# Fitting an antibody to a topoisomerase zinc finger protein

How does an antibody grip a surface where flexible lysines lie among aromatic rings and a glutamate, mostly on loops? Charges need partners, rings need cover, and any polar group taken out of water needs compensation. This is the problem posed by a DNA topoisomerase type IA zinc finger domain-containing protein from Bacilli, of which the sequence here may be a single domain.

Target: MIGTCPKCQHHIVDKGEFLGCDNYPECKFTLPKKWSGKTIPKKNIQELLEKGTTSEIKGFKSKKGKNFNAKLKIVENRVTFDFDK

Starting antibody Fv: VH: EVQLVESGGGVVQPGRSLRLSCAASGFRFDLFGMHWVRQAPGKGLEWVAVIGADGSKKYYADSVKGRFTISRDNSKSTLYLQMNNLRAEDTAVYYCARDLDVDDGDEDLPSSALKYWGQGTLVTVSS VL: QSVLTQPPSVSAAPGQKVTISCSGSSSNIGERDVSWYQQLPGTAPKLLIYDNDERLSGIPDRFSGSKSGTSATLGITGLQTGDEADYYCGTVDVDLDATVFGGGTKLTVL

Predicted starting complex, target first:
């Protein structure tokens, strides 16, 4: 068990290739284990599940190979980069 | 067990169309980007196209842009390639392939790590 | 002509070591990670190495990968006759917005 599902309050569990809600298919919420090739630290996964957003995560690599930092946030049933201001 | 099964190949005349299908099973199809890769007889691999997990992002090789359309139906776990205005140089075995990692929505499409491949379907374009 | 350049063929005796080079540019290998594929005769390609040097689960450790600058290398030690295949490098070219492959290298085990 990784944490509590923010959508339906069931459990987020390791599904092998991704983290997903154990209430599937009723709840389709998922998290990738990697973002831009980076494995996301457990601390940031917990922030995301608890607060809906993370603190800044360093060391992502863009399509052009440039390093960048970003937060993650939950949008619907998926997680996305948050470049906020 | 992950399976990808291509179908729809055949012999057609230049200028005609074909639609390829790839039936997927054994994984959450809606979470992964999917590719078409082709291989002309006796030649190397040539990447054709990729479509993101939700179907919104698509990229094509220059050699097929404007003629081929990649699409997917996540409710049927099926990937498609619509091939219009076929040319002799489109003759190849066409493979569907799945990304190694779940599609995270990043700008890193296309990718180069393709973990699962079908056995391919042959398209022959000949007069 | 392929965006990535590989030697057309390499050969070595059973038990020996071989390396296969993959030469690209700043817009592909210089910026993005390299994958390596094995294609046995009559079969679909099989992913061996991803992220330059990571072996896919189940791939023997006698297969290894590395990258330096705009070039990558696949190493195979302890050659077996079953290693006879075509080998392809692949990466993303950020200027083309495309996945690109090398032209392939035929490995013969003599």
């Amino acid at each position: 068990m990784i944490g509590t599902c923010p959508k339906c309050q069931h459990h987020i569990v390791d599904k092998g290739e991704f983290l997903g809600c154990d209430n599937y298919p009723e709840c389709k919420f998922t998290l990738p284990k990697k973002w831009s090739g980076k494995t996301i630290p457990k601390k940031n996964i917990q922030e995301l599940l608890e607060k809906g957003t993370t603190s800044e995560i360093k060391g992502f690599k863009s399509k052009k190979g440039k390093n960048f930092n970003a937060k993650l946030k939950i949008v619907e049933n998926r997680v996305t980069f948050d470049f906020d201001k | 067990e992950v399976q990808l099964v291509e179908s729809g190949g055949g012999v057609v005349q230049p200028g005609r169309s074909l639609r390829l299908s790839c039936a997927a099973s054994g994984f959450r199809f809606d979470l992964f980007g999917m590719h078409w890769v082709r291989q002309a007889p006796g030649k190397g691999l040539e990447w054709v196209a990729v479509i993101g997990a939700d179907g919104s992002k698509k990229y094509y090789a220059d050699s097929v842009k404007g003629r081929f359309t990649i699409s997917r139906d996540n409710s049927k776990s099926t990937l498609y390639l619509q091939m219009n205005n076929l040319r002799a140089e489109d003759t190849a075995v066409y493979y569907c392939a799945r990304d190694l990692d779940v599609d995270d929505g990043d700008e890193d499409l296309p990718s180069s790590a393709l973990k699962y491949w079908g056995q391919g379907t042959l398209v022959t374009v000949s007069s | 002509q392929s965006v990535l350049t590989q030697p057309p063929s390499v050969s070595a005796a059973p038990g020996q070591k071989v390396t296969i080079s993959c030469s690209g540019s700043s817009s592909n290998i210089g910026e993005r990670d390299v994958s390596w594929y094995q294609q046995l005769p009559g079969t679909a390609p099989k992913l061996l190495i991803y992220d330059n040097d990571e072996r896919l689960s189940g791939i023997p450790d006698r297969f290894s990968g590395s990258k330096s600058g705009t070039s990558a290398t696949l190493g195979i030690t302890g050659l077996q006759t079953g290693d006879e295949a075509d080998y392809y490098c692949g990466t993303v070219d950020v200027d083309l917005d495309a996945t690109v492959f090398g032209g392939g290298t035929k490995l013969t085990v003599l």

Nothing here is measured: every structure and every effect on binding comes from a computational prediction. Antibody residues are marked HC (heavy chain) or LC (light chain) and numbered sequentially along each chain; unmarked residues belong to the target. Each candidate is built from, and compared with, the best design so far, called the incumbent.

## The heavy-chain loops

The first candidate is HC E107Q, in CDR-H3, where the glutamate has no steady contact with the target. It is predicted to boost binding and becomes the incumbent. The glutamine packs against S36, while HC D106 moves its hydrogen bond from S36 to T80. Shedding an unpaired charge may ease repulsion within this very acidic loop.

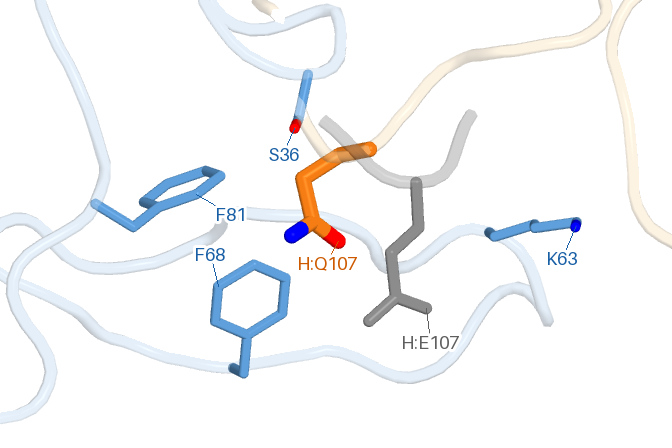
HC E107Q near S36, K63, F68 and F81, with the old side chain gray, the new one orange and target residues blue. Throughout, dashed lines are the polar contacts of just the one model drawn; the description keeps to bonds found in a majority of the models.

HC L31F replaces a CDR-H1 leucine that rests on F18 and T30. It is predicted to destabilize the complex severely. No reliable pose emerges, so the cause is uncertain, but a rigid ring may not fit where the leucine does.

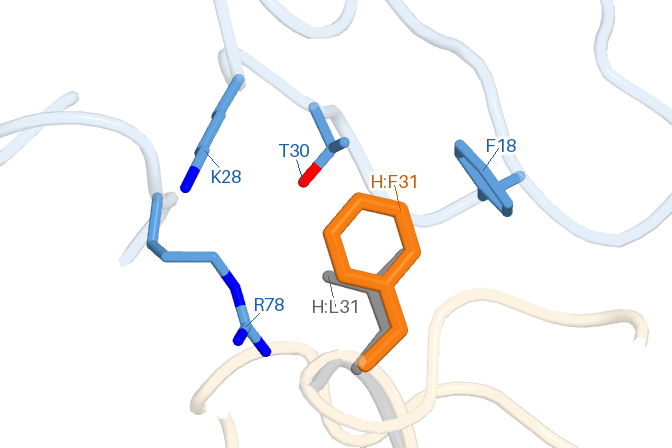
HC L31F, overlaid on the incumbent's pose, near F18 and T30.

Next comes HC R28I + HC Q107M + LC V94D. The arginine lies against F18 and Y24, the glutamine against S36 and the valine against K64. The calculation strongly disfavors the combination. With no dependable pose and several changes at once, the blame cannot yet be assigned.

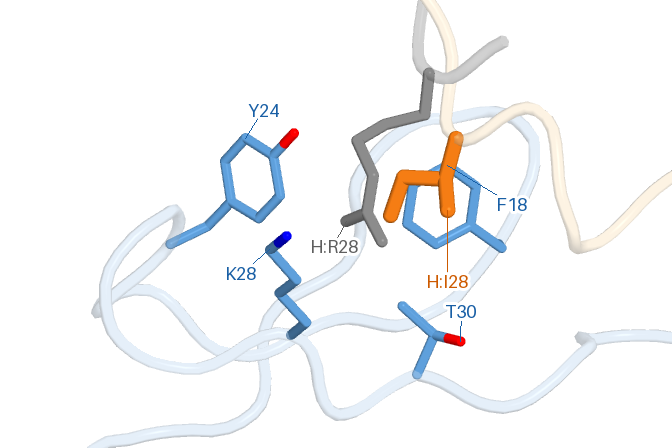
HC R28I near F18, Y24, K28 and T30.

HC R28H + HC F32L alters the same arginine and a phenylalanine that packs on E17. The pair is predicted to diminish binding sharply. The antibody cannot be placed with confidence; both replacements are smaller and may leave this patch poorly covered.

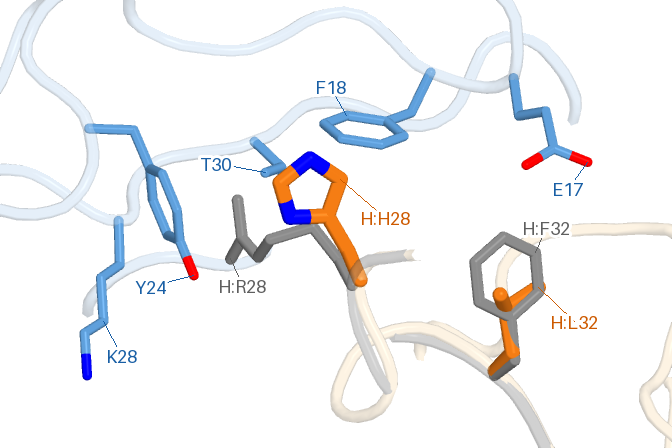
HC R28H + HC F32L, overlaid on the incumbent's pose, near E17, F18 and Y24.

In HC D30S + HC Y116R, the aspartate has no lasting target contact and the tyrosine only grazes E17. The substitutions are predicted to be very harmful. An arginine near a glutamate looks attractive, but no trustworthy pose results, and the slight original contacts do not explain the loss.

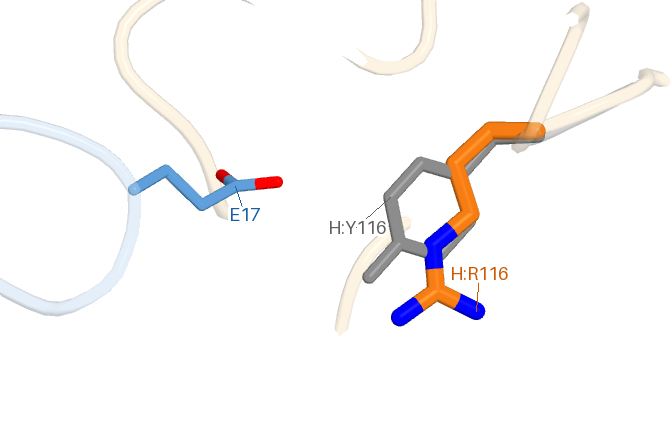
HC Y116R, overlaid on the incumbent's pose, near E17.

## Around S36 and K63

HC Q107R puts a positive charge in place of the glutamine that touches S36. It is predicted to be harmless but no help, so glutamine stays. The arginine finds no steady partner, HC L31 leaves T30, and the salt bridges from LC D95 to K64 and LC D97 to K63 disappear. Since arginine does as well as glutamine, losing the original negative charge may matter more than touching S36.

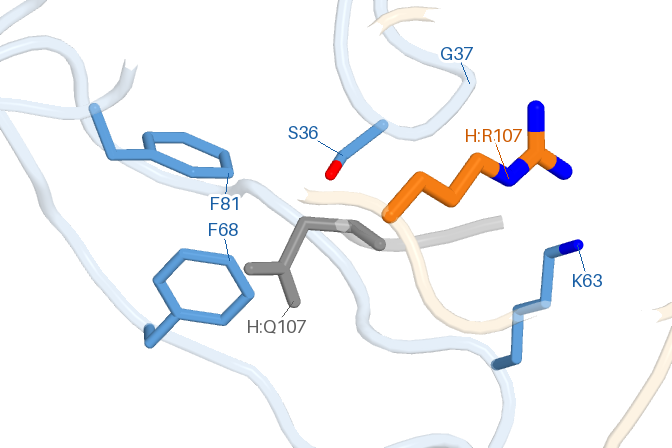
HC Q107R near S36, G37 and K63.

LC R32D reverses the charge of a CDR-L1 residue that brushes K63. Predicted binding is essentially unchanged, and the incumbent stands. The aspartate also only brushes K63. HC Q107 gains packing on that lysine, but LC D51, LC D95 and LC D97 lose their salt bridges to K34, K64 and K63, respectively. A nearby opposite charge does not guarantee a pairing.

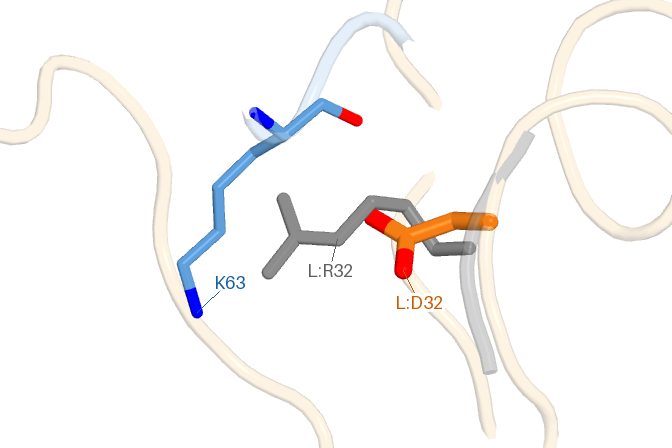
LC R32D near K63.

## The E17 and F18 patch

HC L31F + HC L100K + HC D103N changes the leucine on F18 and T30, a leucine at the fringe of E17, and an aspartate with no steady contact in the incumbent. The calculation heavily disfavors this candidate. It yields no reliable pose, and because HC L31F alone does the same, little can be learned about the other two.

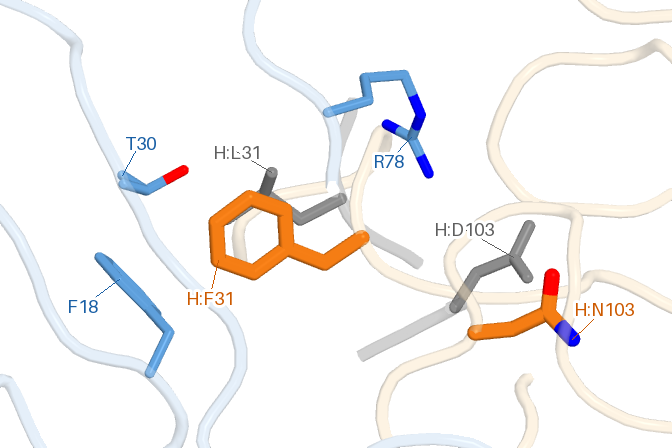
HC L31F + HC D103N near F18, T30 and R78.

HC R28I, now by itself, removes the arginine lying on F18 and Y24. It is predicted to destabilize the complex greatly. No convincing pose remains, so this substitution could account for the earlier combination that contained it. Arginine's long chain and flat guanidinium probably reach the rings in a way that short, branched isoleucine cannot.

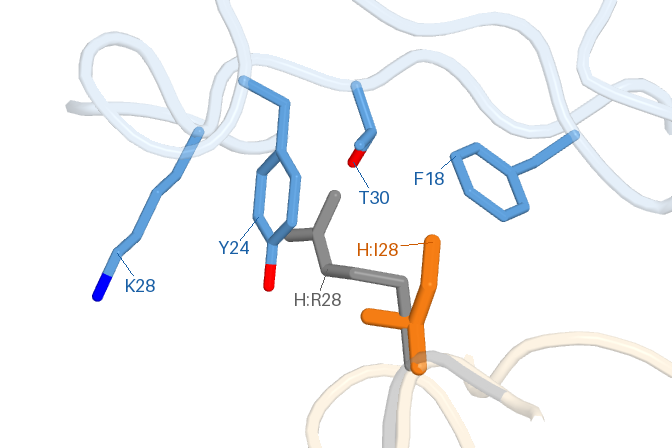
HC R28I, overlaid on the incumbent's pose, near F18 and Y24.

## The K64 edge and the heavy-chain contacts

LC E31V replaces a CDR-L1 glutamate that just reaches K64 and G65. It is predicted to be helpful and is carried forward. The valine packs on K64, plausibly using the hydrocarbon stem of the lysine. Elsewhere, HC D54 gains a salt bridge to R78, while the HC D106 hydrogen bond to T80 and the LC D95 bridge to K64 are lost.

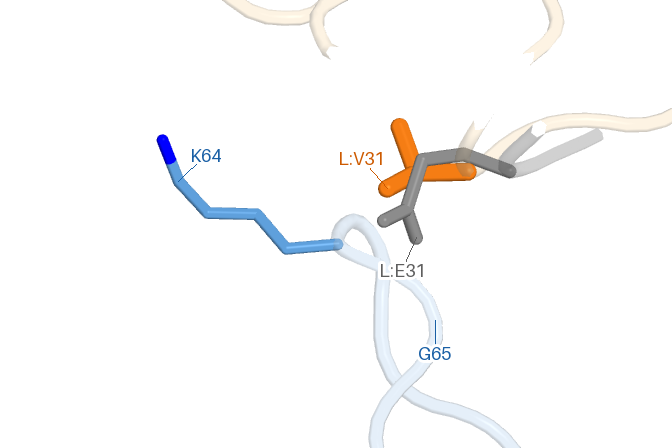
LC E31V near K64 and G65.

HC F32W + HC D101N enlarges the ring on E17 and neutralizes an aspartate at the margin of K34. The pair is predicted to stabilize the complex, making a new incumbent. Both residues keep their former contacts. HC V102 now packs on P32 and HC D106 on F81, and LC R32 hydrogen-bonds to the K63 backbone. The broader ring or the reduced charge may seat the loops better, but their shares cannot be separated.

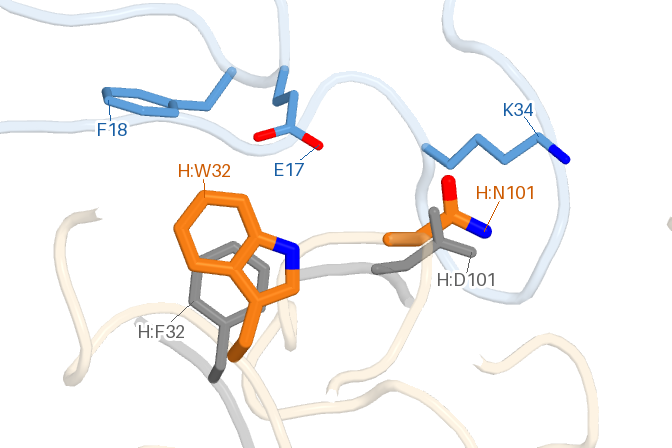
HC F32W + HC D101N near E17, F18 and K34.

The next candidate is HC D30E + HC D106N + HC L109A. HC D30 has no steady partner, HC D106 lies on W35 and F81, and HC L109 makes a backbone hydrogen bond with K63. The calculation favors the set, and all three are kept. HC N106 retains the aromatic packing and adds a hydrogen bond to S36, while HC E30 and HC A109 make no steady contact. LC V94 moves from K64 to K63, HC R28 leaves F18, and HC V102 leaves P32. A neutral amide may suit the rings better than a carboxylate, though that substitution is not tested alone.

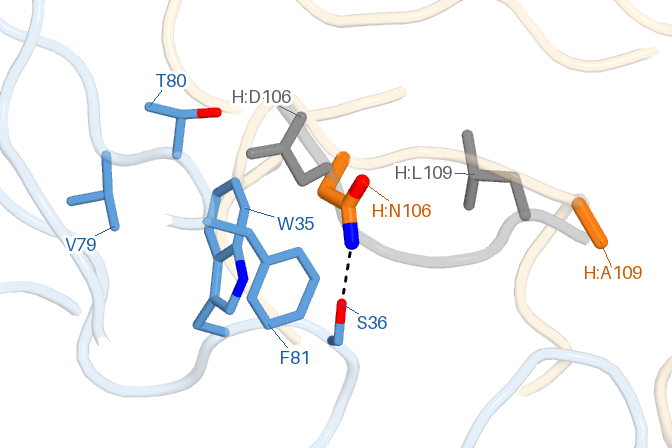
HC D106N + HC L109A near W35, S36 and F81.

## Charge pairs and aromatic contacts

HC R98K exchanges the CDR-H3 arginine that forms a salt bridge with E17. It is predicted to diminish binding. The lysine keeps the bridge and HC R28 regains F18, but HC K115 loses its own bridge to E17. Arginine's geometry may be what lets both cations share this glutamate.

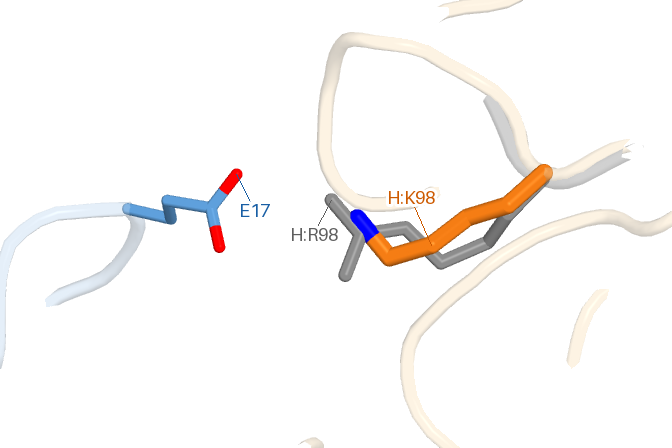
HC R98K near E17.

HC L31F + HC N106D changes the leucine on F18 and T30 and reverts the asparagine that contacts W35, F81 and S36. A steep drop in binding is predicted. There is no credible pose, as with every candidate carrying HC F31, so the cost of the reversion is unknown.

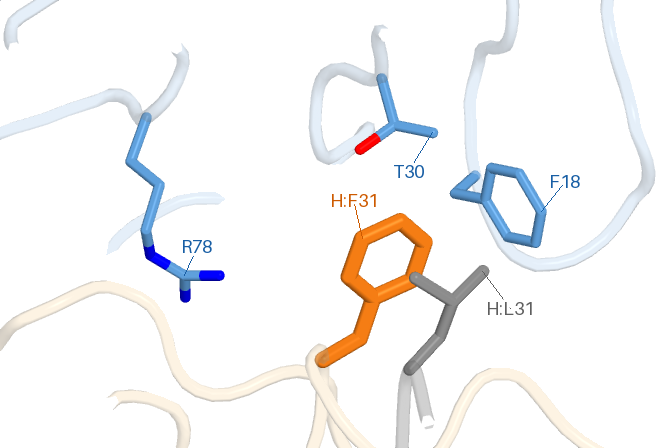
HC L31F near F18 and T30.

HC N106A + LC D51L removes that same asparagine and the CDR-L2 aspartate paired with K34. This is predicted to be highly harmful. The alanine touches W35 and S36 but loses F81 and the hydrogen bond, and the leucine finds no steady partner. LC V94 regains K64, apparently too little to offset changes at two polar contacts.

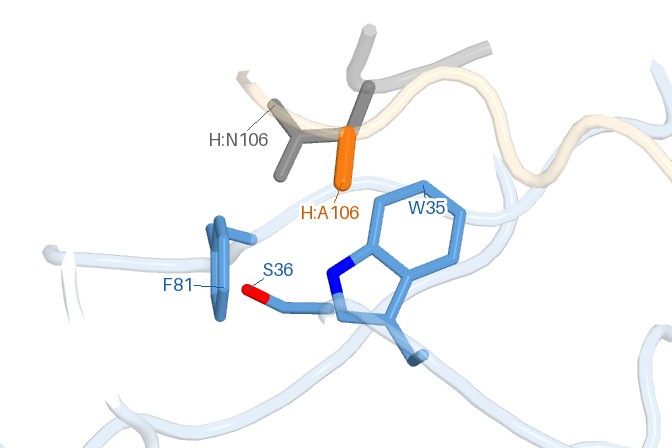
HC N106A near W35, S36 and F81.

LC D51R changes only the aspartate paired with K34. It is predicted to destabilize the complex markedly. The arginine puts a positive charge close to the lysine; HC V102 gains packing on E17, while HC K115 loses its bridge there. Repulsion probably adds to the loss of the K34 pairing, since that bridge lapses in LC R32D without a net penalty.

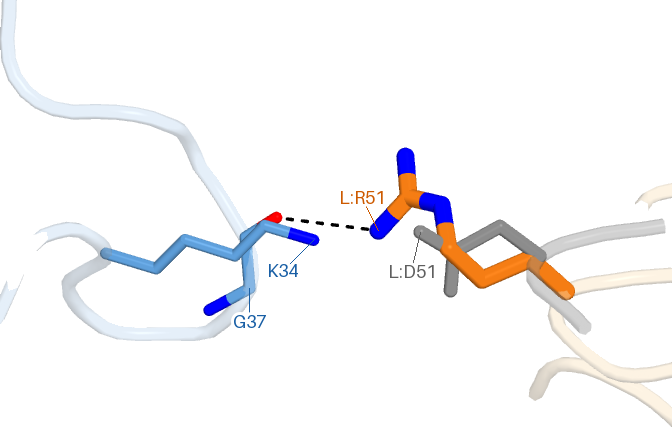
LC D51R near K34 and G37.

HC R28G + HC K115R alters the arginine that now packs on Y24 and hydrogen-bonds to the K28 backbone, along with the lysine bridging to E17. The calculation strongly disfavors the pair. The pose shifts, leaving the glycine barely in reach of Y24 and the new arginine barely in reach of E17. HC V102 regains P32, but HC D104 and HC N106 lose their hydrogen bonds to S36. Losing HC R28 is a plausible cause, though HC K115R may contribute.

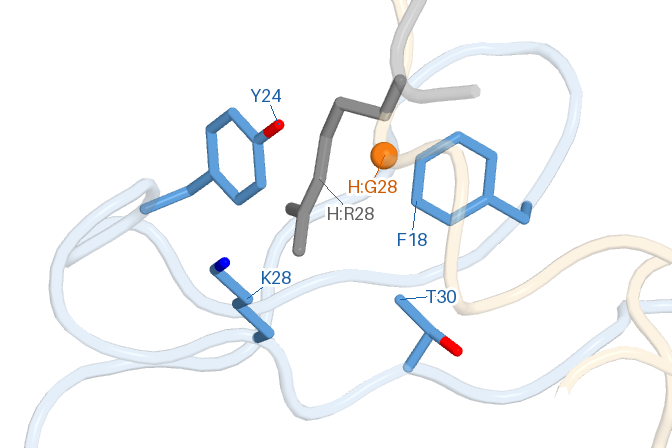
HC R28G near F18, Y24 and K28.

## What the site asks of a binder

The best design carries HC D30E + HC F32W + HC D101N + HC D106N + HC E107Q + HC L109A + LC E31V. It is predicted to bind far better than the start, with a confidently modelled interface.

Final sequence: VH: EVQLVESGGGVVQPGRSLRLSCAASGFRFELWGMHWVRQAPGKGLEWVAVIGADGSKKYYADSVKGRFTISRDNSKSTLYLQMNNLRAEDTAVYYCARDLNVDDGNQDAPSSALKYWGQGTLVTVSS VL: QSVLTQPPSVSAAPGQKVTISCSGSSSNIGVRDVSWYQQLPGTAPKLLIYDNDERLSGIPDRFSGSKSGTSATLGITGLQTGDEADYYCGTVDVDLDATVFGGGTKLTVL

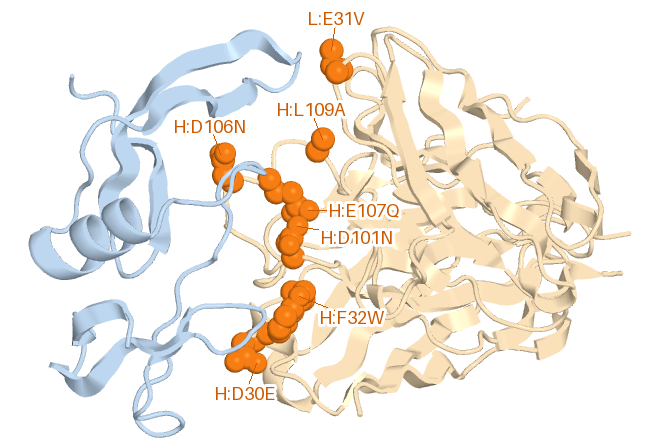
The final complex, with the target pale blue, the antibody pale orange and side chains that differ from the start as orange spheres.

On the aromatic patch, the predictions favor the long HC R28 against Y24 and the K28 backbone, the aliphatic HC L31 on F18 and T30, and a broad ring at HC 32 over E17 and F18. They favor keeping HC R98 and HC K115 paired with E17, and the acidic LC D51 opposite K34.

Around W35, S36 and F81, the favored design offers packing and hydrogen bonds from HC D104 and HC N106, with a non-acidic residue at HC 107. Its amides at HC 101 and HC 106 arrive in combinations, so their individual value is less certain. At K63 and K64, valines at LC 94 and LC 31 supply packing, alongside a salt bridge from LC D97 to K63.

The predictions argue against shortening HC R28, placing phenylalanine at HC 31, swapping HC R98 for lysine, or facing K34 with a positive charge. Despite the site's many lysines, they favor a few well-paired acidic residues over extra negative charge.